# Substitutions in a minibinder against a Rhodobacterales aldolase

The target was 2,4-dihydroxyhept-2-ene-1,7-dioic acid aldolase from Rhodobacterales: MQTQISNEGRFATPNASRYLQQLCKHFAHKIDVEYTEEEGRFAFPSAEVRLEAAKTELVAKITSVSADGIKTAQNVIDSHLERFAFREGFKNMDWSD

The starting design was a 71-residue helical minibinder: RTSDPRDRAAFEVFVRELIRRDPNFRAFIARYRERFFRAFREIYRKFRREGISIEKNFAQFAQEVTMKLFS

Predicted complex (target, then binder):
């Protein structure tokens, strides 16, 4: 059984729930997504993603068997948040590695 | 507009290599095969036009296909 690796990204924002819902709603047009105002779950081809919205922070938790899977998921998330959170000057989440 | 048999053959080669590198792709591709193929075809044709070797740039190619799928 292959070892899973994980990575976590954080984005300090008072709008975490809004961005979580925007991400999940957008991806739900493409794949199966489960979400509420505070949590979201879905899978990219080579990574599983869990989103959590706190009052002042959006957290993205990624698991994968490969570094390429982690990197691709980070890029998908960052590129969409850059569009949704442009007013806050978002460029990328603060990824743990 | 109509699927080019060359594109389908290339897709099967890509899928086999992708799954060999990361078996987790198998379940995703089985579930979303046609959507994945459409994203693949766009990036495949782009790499061909630009003369970029998929074999030498496999990770970049696979990432661009995923980015296209979720665009």

The site on the target brought together nonpolar side chains from helices (F27, V76), a strand (F44) and loops (I31, P45). Alongside them lay polar and charged residues, including H26, K30, D32, S46, D68, T72, N75 and H80. The binder faced this surface with its second and third helices and the loop following its first. All structures and effects on binding described here were computed, not measured in a laboratory.

## F28M

F28M greatly weakened predicted affinity relative to the starting design. In the binder's second helix, F28 had rested against target I31, F44 and P45. The mutant could not be placed reliably on the target, so its contacts are unknown. Methionine is also hydrophobic, but its flexible chain probably made a poor replacement for a broad, rigid ring.

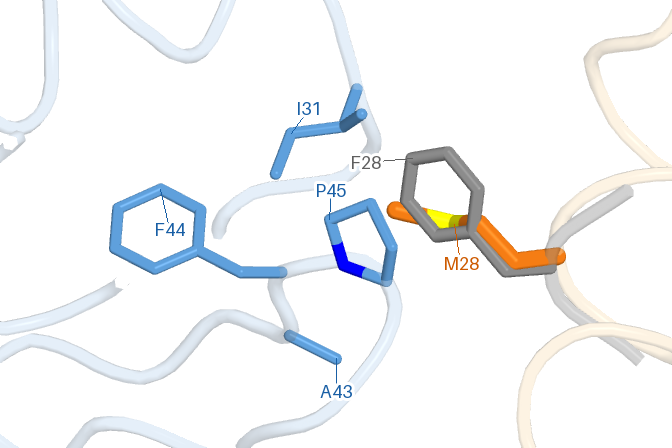
Binder substitution F28M, with the old side chain in gray, the new one in orange, and target I31, A43, F44 and P45 in blue. Only one of the repeated predictions is pictured each time, with dashes for its possible hydrogen bonds; only those that persist from model to model count as bonds in the text.

## F28Y/Y32E/F70V

The F28Y/Y32E/F70V mutant was predicted to bind far more weakly than the starting design. Binder F70, at the end of the third helix, had nestled among target F27, K30, I31, F44, P45 and V76, and valine offered much less surface. Y32E put an acid where the binder had met target I31 and D32, while F28Y added a hydroxyl near nonpolar residues. No dependable complex emerged, and any of these changes could have contributed.

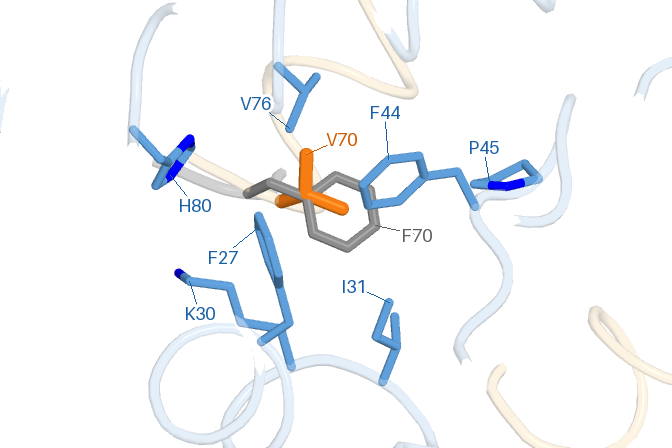
Binder F70V with target F27, K30, I31, F44, P45, V76 and H80.

## Y32L

Relative to the starting design, Y32L made the modelled interaction weaker. Binder Y32, in the second helix, had leaned on target I31 and hydrogen-bonded to the backbone of target D32. Leucine kept neither contact and only grazed target K30. The loss could have reflected the missing ring, the missing hydroxyl or both.

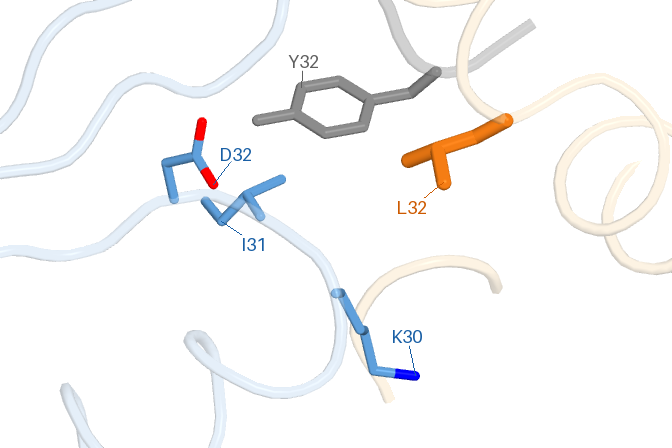
Binder Y32L beside target K30, I31 and D32.

## N24M/F25E/S71N

The model suggested that N24M/F25E/S71N left affinity far lower than before. In the binder's loop, N24 had brushed target P45 and V65, and F25 had lain against target P45 and S46. The binder's terminal S71 had hydrogen-bonded through its backbone to target H26. A charge beside the proline may have been costly, but the mutant had no trustworthy placement and the effects could not be separated.

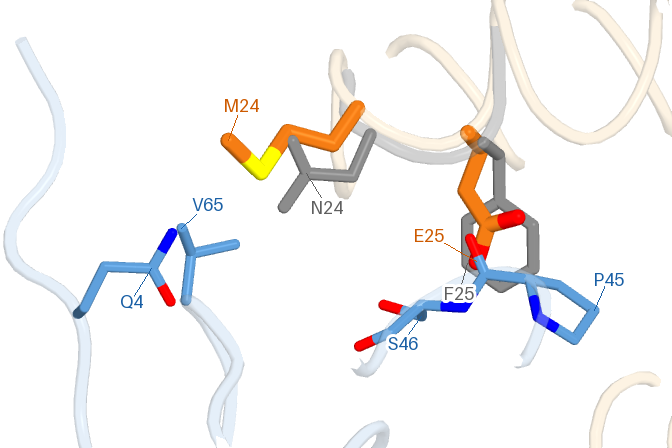
Binder F25E and N24M, laid onto the earlier design's pose, with target Q4, P45, S46 and V65.

## P23A/F25H/Y32F

In the prediction, P23A/F25H/Y32F had little effect on recognition of the target, and the starting design was kept. Binder A23 skimmed target Q2 as proline had, and H25 preserved the contacts with target P45 and S46. Nearby, binder D22 exchanged its hydrogen bond to target S46 for contact with V65.

Binder F32 still covered target I31 but could not hydrogen-bond to D32. Set beside Y32L, this suggested that the ring mattered more than the hydroxyl, although the accompanying substitutions could have masked a cost.

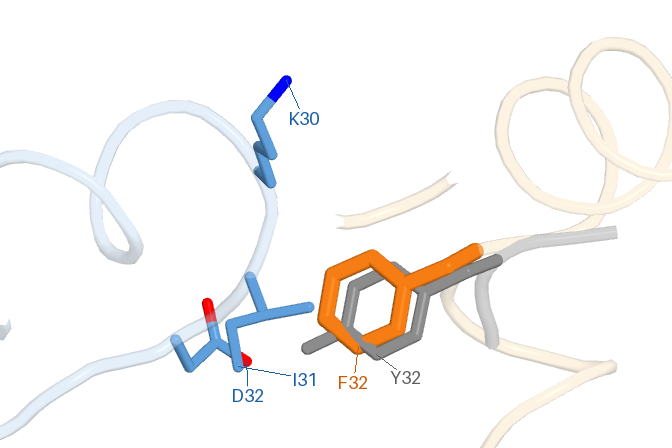
Binder Y32F beside target K30, I31 and D32.

## D22Q/F36L/F47W

For D22Q/F36L/F47W, the prediction was worse binding. At the end of the binder's first helix, Q22 lay against target V65, and the aspartate's hydrogen bond to target S46 was gone. In the second helix, F36L removed a light touch on target P45, while binder position 47 made no lasting contact with either side chain. These modest changes did not single out a cause.

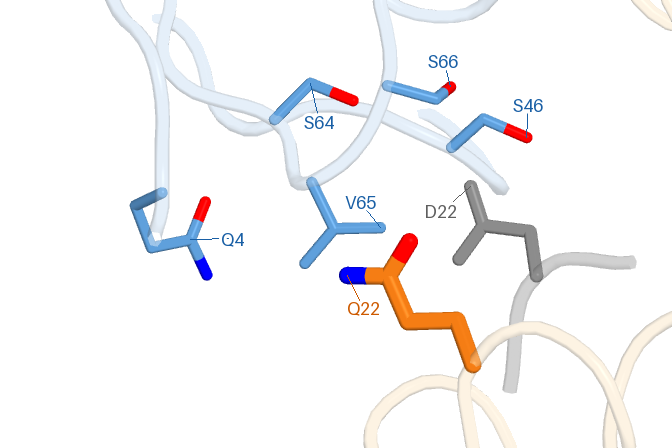
Binder D22Q with target Q4, S46, S64, V65 and S66.

## F28V/F36H/L69Y

F28V/F36H/L69Y sharply reduced predicted affinity, and no reliable bound arrangement was found. Binder F36 and L69 had only glanced off target P45 and K30, respectively, whereas F28 had sat firmly against target I31, F44 and P45. A short, branched valine probably could not span that patch. This reading agreed with F28M, though the other substitutions may also have hurt.

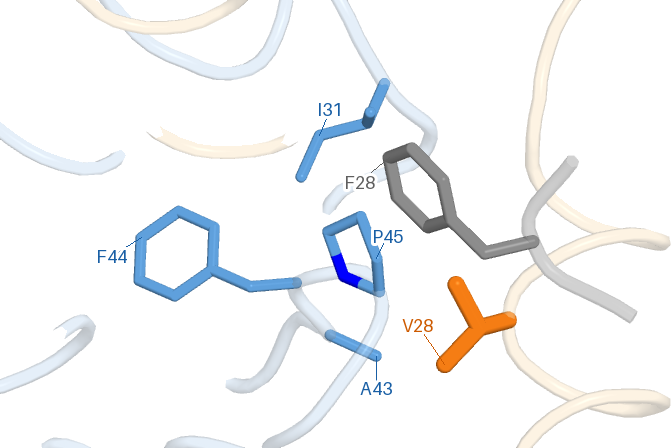
Binder F28V with target I31, A43, F44 and P45.

## D22Q/P23G/L69M

The D22Q/P23G/L69M mutant was predicted to bind far more strongly than the starting design. It became the best design so far, and all three substitutions were carried forward.

Binder Q22 rested against target S46 in place of the earlier hydrogen bond, and G23 gave up proline's faint contact with target Q2. In the third helix, M69 lightly touched target I31 as well as K30, while binder F70 lost contact with target V76. These contacts did not explain so large a gain. Glycine may have let the loop settle differently, but no substitution was tested alone, and D22Q had also appeared in a mutant that fared worse.

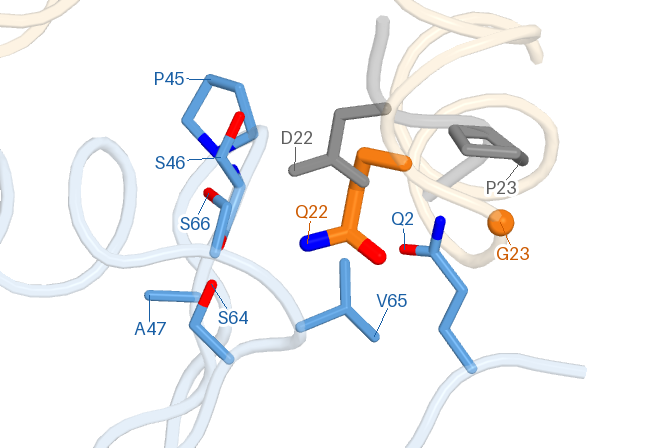
Binder D22Q and P23G with target Q2, P45, S46, A47, S64, V65 and S66.

## F70N

Compared with the best design so far, F70N made the computed interaction much weaker. The ring of binder F70 had fitted against target F27, K30, I31 and F44, while its backbone hydrogen-bonded to target H26 and H80. Asparagine could in principle make the same backbone bonds, yet the mutant found no convincing position on the target. This single substitution pointed to a need for the large nonpolar side chain.

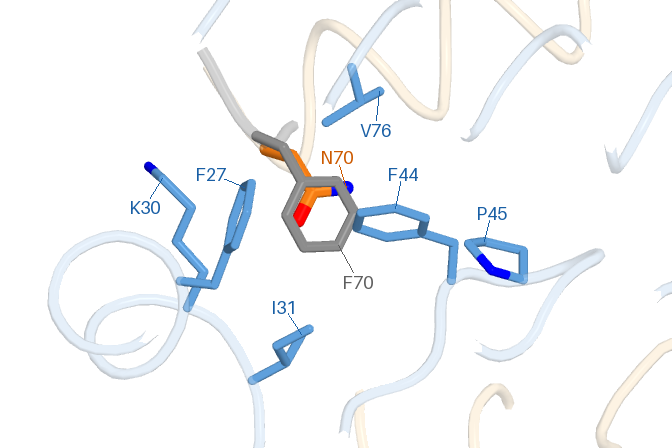
Binder F70N with target F27, K30, I31, F44, P45 and V76.

## A59K

The model put affinity lower after A59K. In the binder's third helix, A59 had scarcely reached target D68, whereas lysine lay against it and formed a salt bridge. The added contact did not account for the decline. Exposed ion pairs often repay little of the cost of shedding water and ordering a long side chain, which may have applied here.

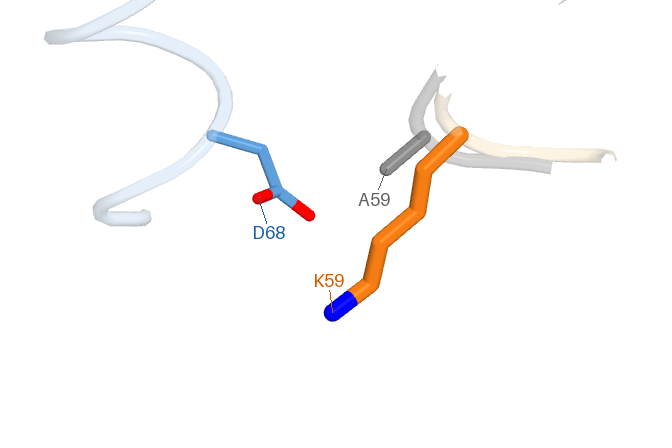
Binder A59K beside target D68.

## F28Y/R35D/F70H

The model suggested that F28Y/R35D/F70H severely hindered recognition, leaving the bound arrangement uncertain. Binder R35, in the second helix, had lain along target K30 and donated a hydrogen bond to its backbone, which an aspartate side chain normally cannot do. Binder positions 28 and 70 kept rings, but more polar ones, where phenylalanines had met target I31 and F44. Aromatic character alone may have been insufficient, though R35D confounded that reading.

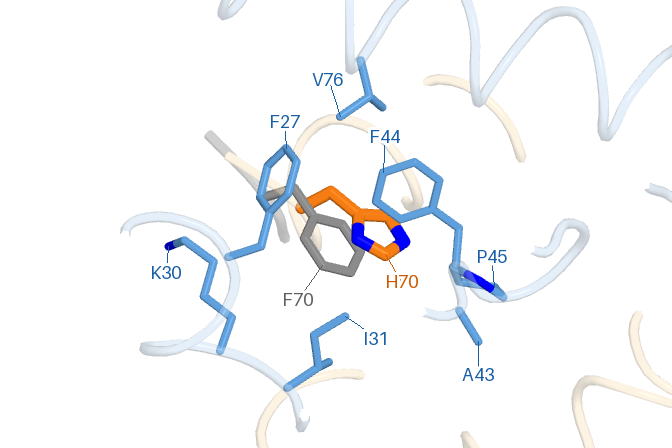
Binder F70H, laid onto the earlier design's pose, with target F27, K30, I31, A43, F44, P45 and V76.

## R21L/T66N/F70T

For R21L/T66N/F70T, the computed verdict was much worse binding, with no credible complex to inspect. Binder R21, in the first helix, had made no persistent contact, while T66 in the third had sat against target P45 and T72. As with F70N, a small polar residue at binder position 70 could have been enough to cause the loss, so little could be concluded about the other substitutions.

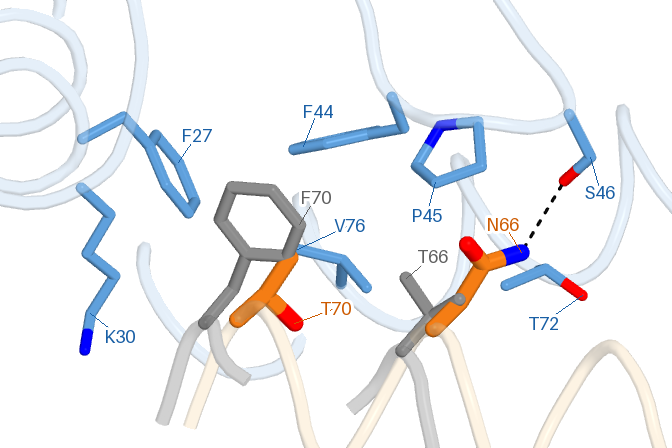
Binder F70T and T66N with target F27, K30, F44, P45, S46, T72 and V76.

## M67R

M67R weakened predicted affinity for the target. Binder M67, in the third helix, had contacted target N75 and V76. Arginine stayed against N75 and hydrogen-bonded to it, but lost V76. Meanwhile, binder Q63 traded its own hydrogen bond to target N75 for simple packing. The mutant thus appeared to swap one hydrogen bond for another while sacrificing a hydrophobic contact.

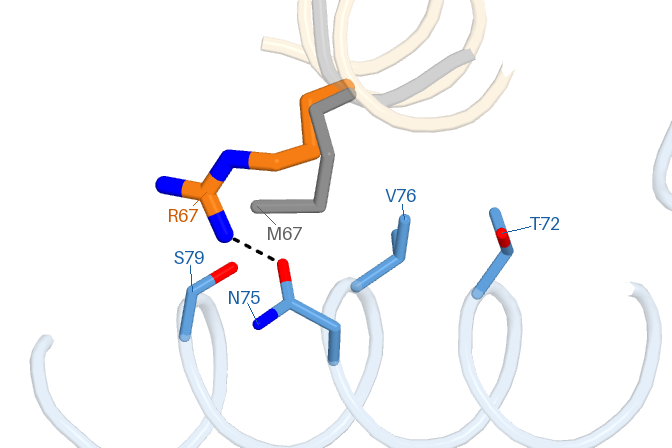
Binder M67R with target T72, N75, V76 and S79.

## N24A

The N24A mutant was predicted to bind more strongly than the best design so far and took its place, so A24 was carried forward. This binder loop residue had only brushed target Q4, and as alanine it lightly touched target P45 and S46.

In the resulting design, binder F25 made a backbone-to-backbone hydrogen bond with target P45 and lay along P45, S46, A47 and E48. Because alanine's own contacts were so slight, the benefit may have come from a loop shape that suited this stretch of the target.

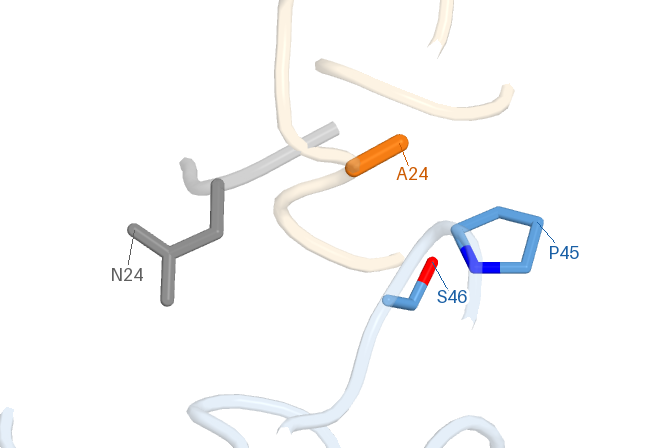
Binder N24A, with the old binder laid onto the new pose, beside target P45 and S46.

## F25S/R35K/Q63S

Relative to the best design so far, F25S/R35K/Q63S made the modelled interaction neither clearly stronger nor weaker, and it was not kept. Binder S25 lost the ring's packing but retained the backbone bond to target P45. Binder K35 still hydrogen-bonded to the backbone of target K30, though it no longer lay along that residue.

Binder S63 lost target N75 but stayed against T72 and hydrogen-bonded to it, and binder Q22 gained a hydrogen bond to target S46. The retained and new polar contacts may have offset the lost packing.

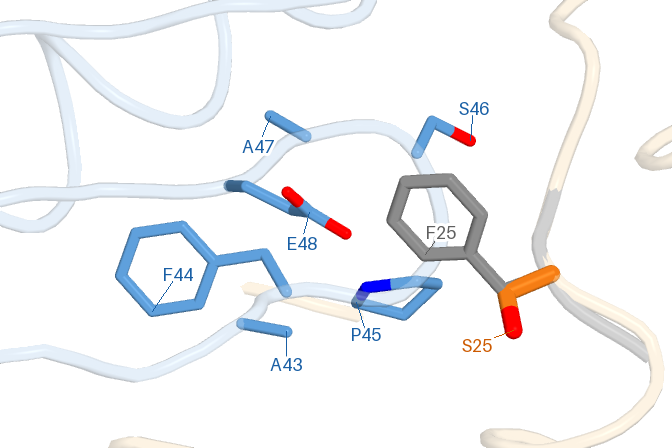
Binder F25S with target A43, F44, P45, S46, A47 and E48.

## L18Y/F25S/F36V

The model suggested that L18Y/F25S/F36V left affinity about where it was, so the best design so far stood. Binder S25 again kept only the backbone bond to target P45. Binder V36 lost contact with that proline, while Y18 in the first helix settled against it more fully than leucine had. Binder R35 gained a hydrogen bond to the backbone of target H29, and binder T66 reached target F44. These gains may have compensated for the rings removed.

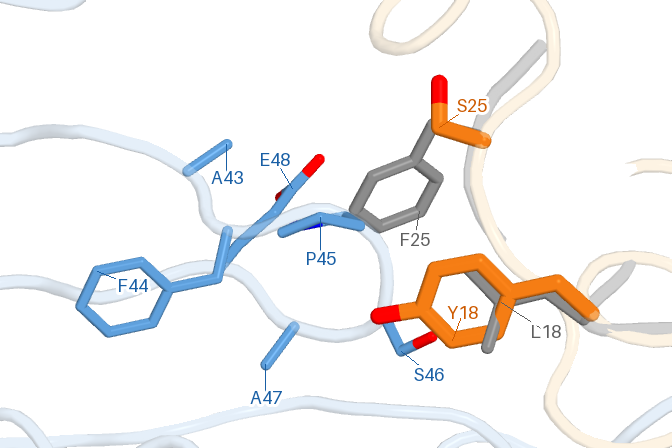
Binder F25S and L18Y with target A43, F44, P45, S46, A47 and E48.

## D22Q/P23G/N24A/L69M

The best design overall carried D22Q/P23G/N24A/L69M and was predicted to bind far better than the start, with a confidently modelled interface.

Its sequence was: RTSDPRDRAAFEVFVRELIRRQGAFRAFIARYRERFFRAFREIYRKFRREGISIEKNFAQFAQEVTMKMFS

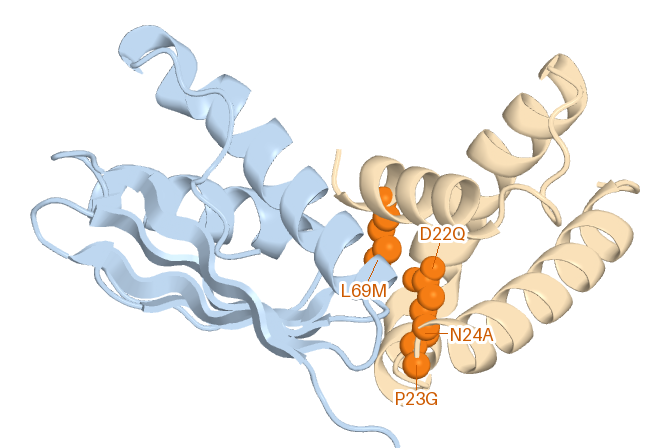
The whole final complex, with the target in pale blue, the binder in pale orange, and the side chains changed by D22Q/P23G/N24A/L69M as orange spheres.

The predictions favored phenylalanine at binder positions 28 and 70, against the nonpolar patch around target I31 and F44. Every mutant that replaced either fared far worse. They also favored an aromatic ring at binder position 32 and methionine over arginine at 67, beside target V76. Binder T66 on target P45 and T72, and binder R31 in a salt bridge with target D32, supported the modelled interface, though neither was tested alone.

In and around the binder's loop, the predictions favored alanine over asparagine at 24, and Q22 with G23 as a set with the more distant M69. Within combined mutants, binder position 25 tolerated histidine or serine, while 35 and 63 accepted other hydrogen-bond donors. The changes to avoid were smaller or more polar residues at binder positions 28 and 70, leucine at 32, and long cationic side chains at 59 or 67, even when these offered a new salt bridge or hydrogen bond.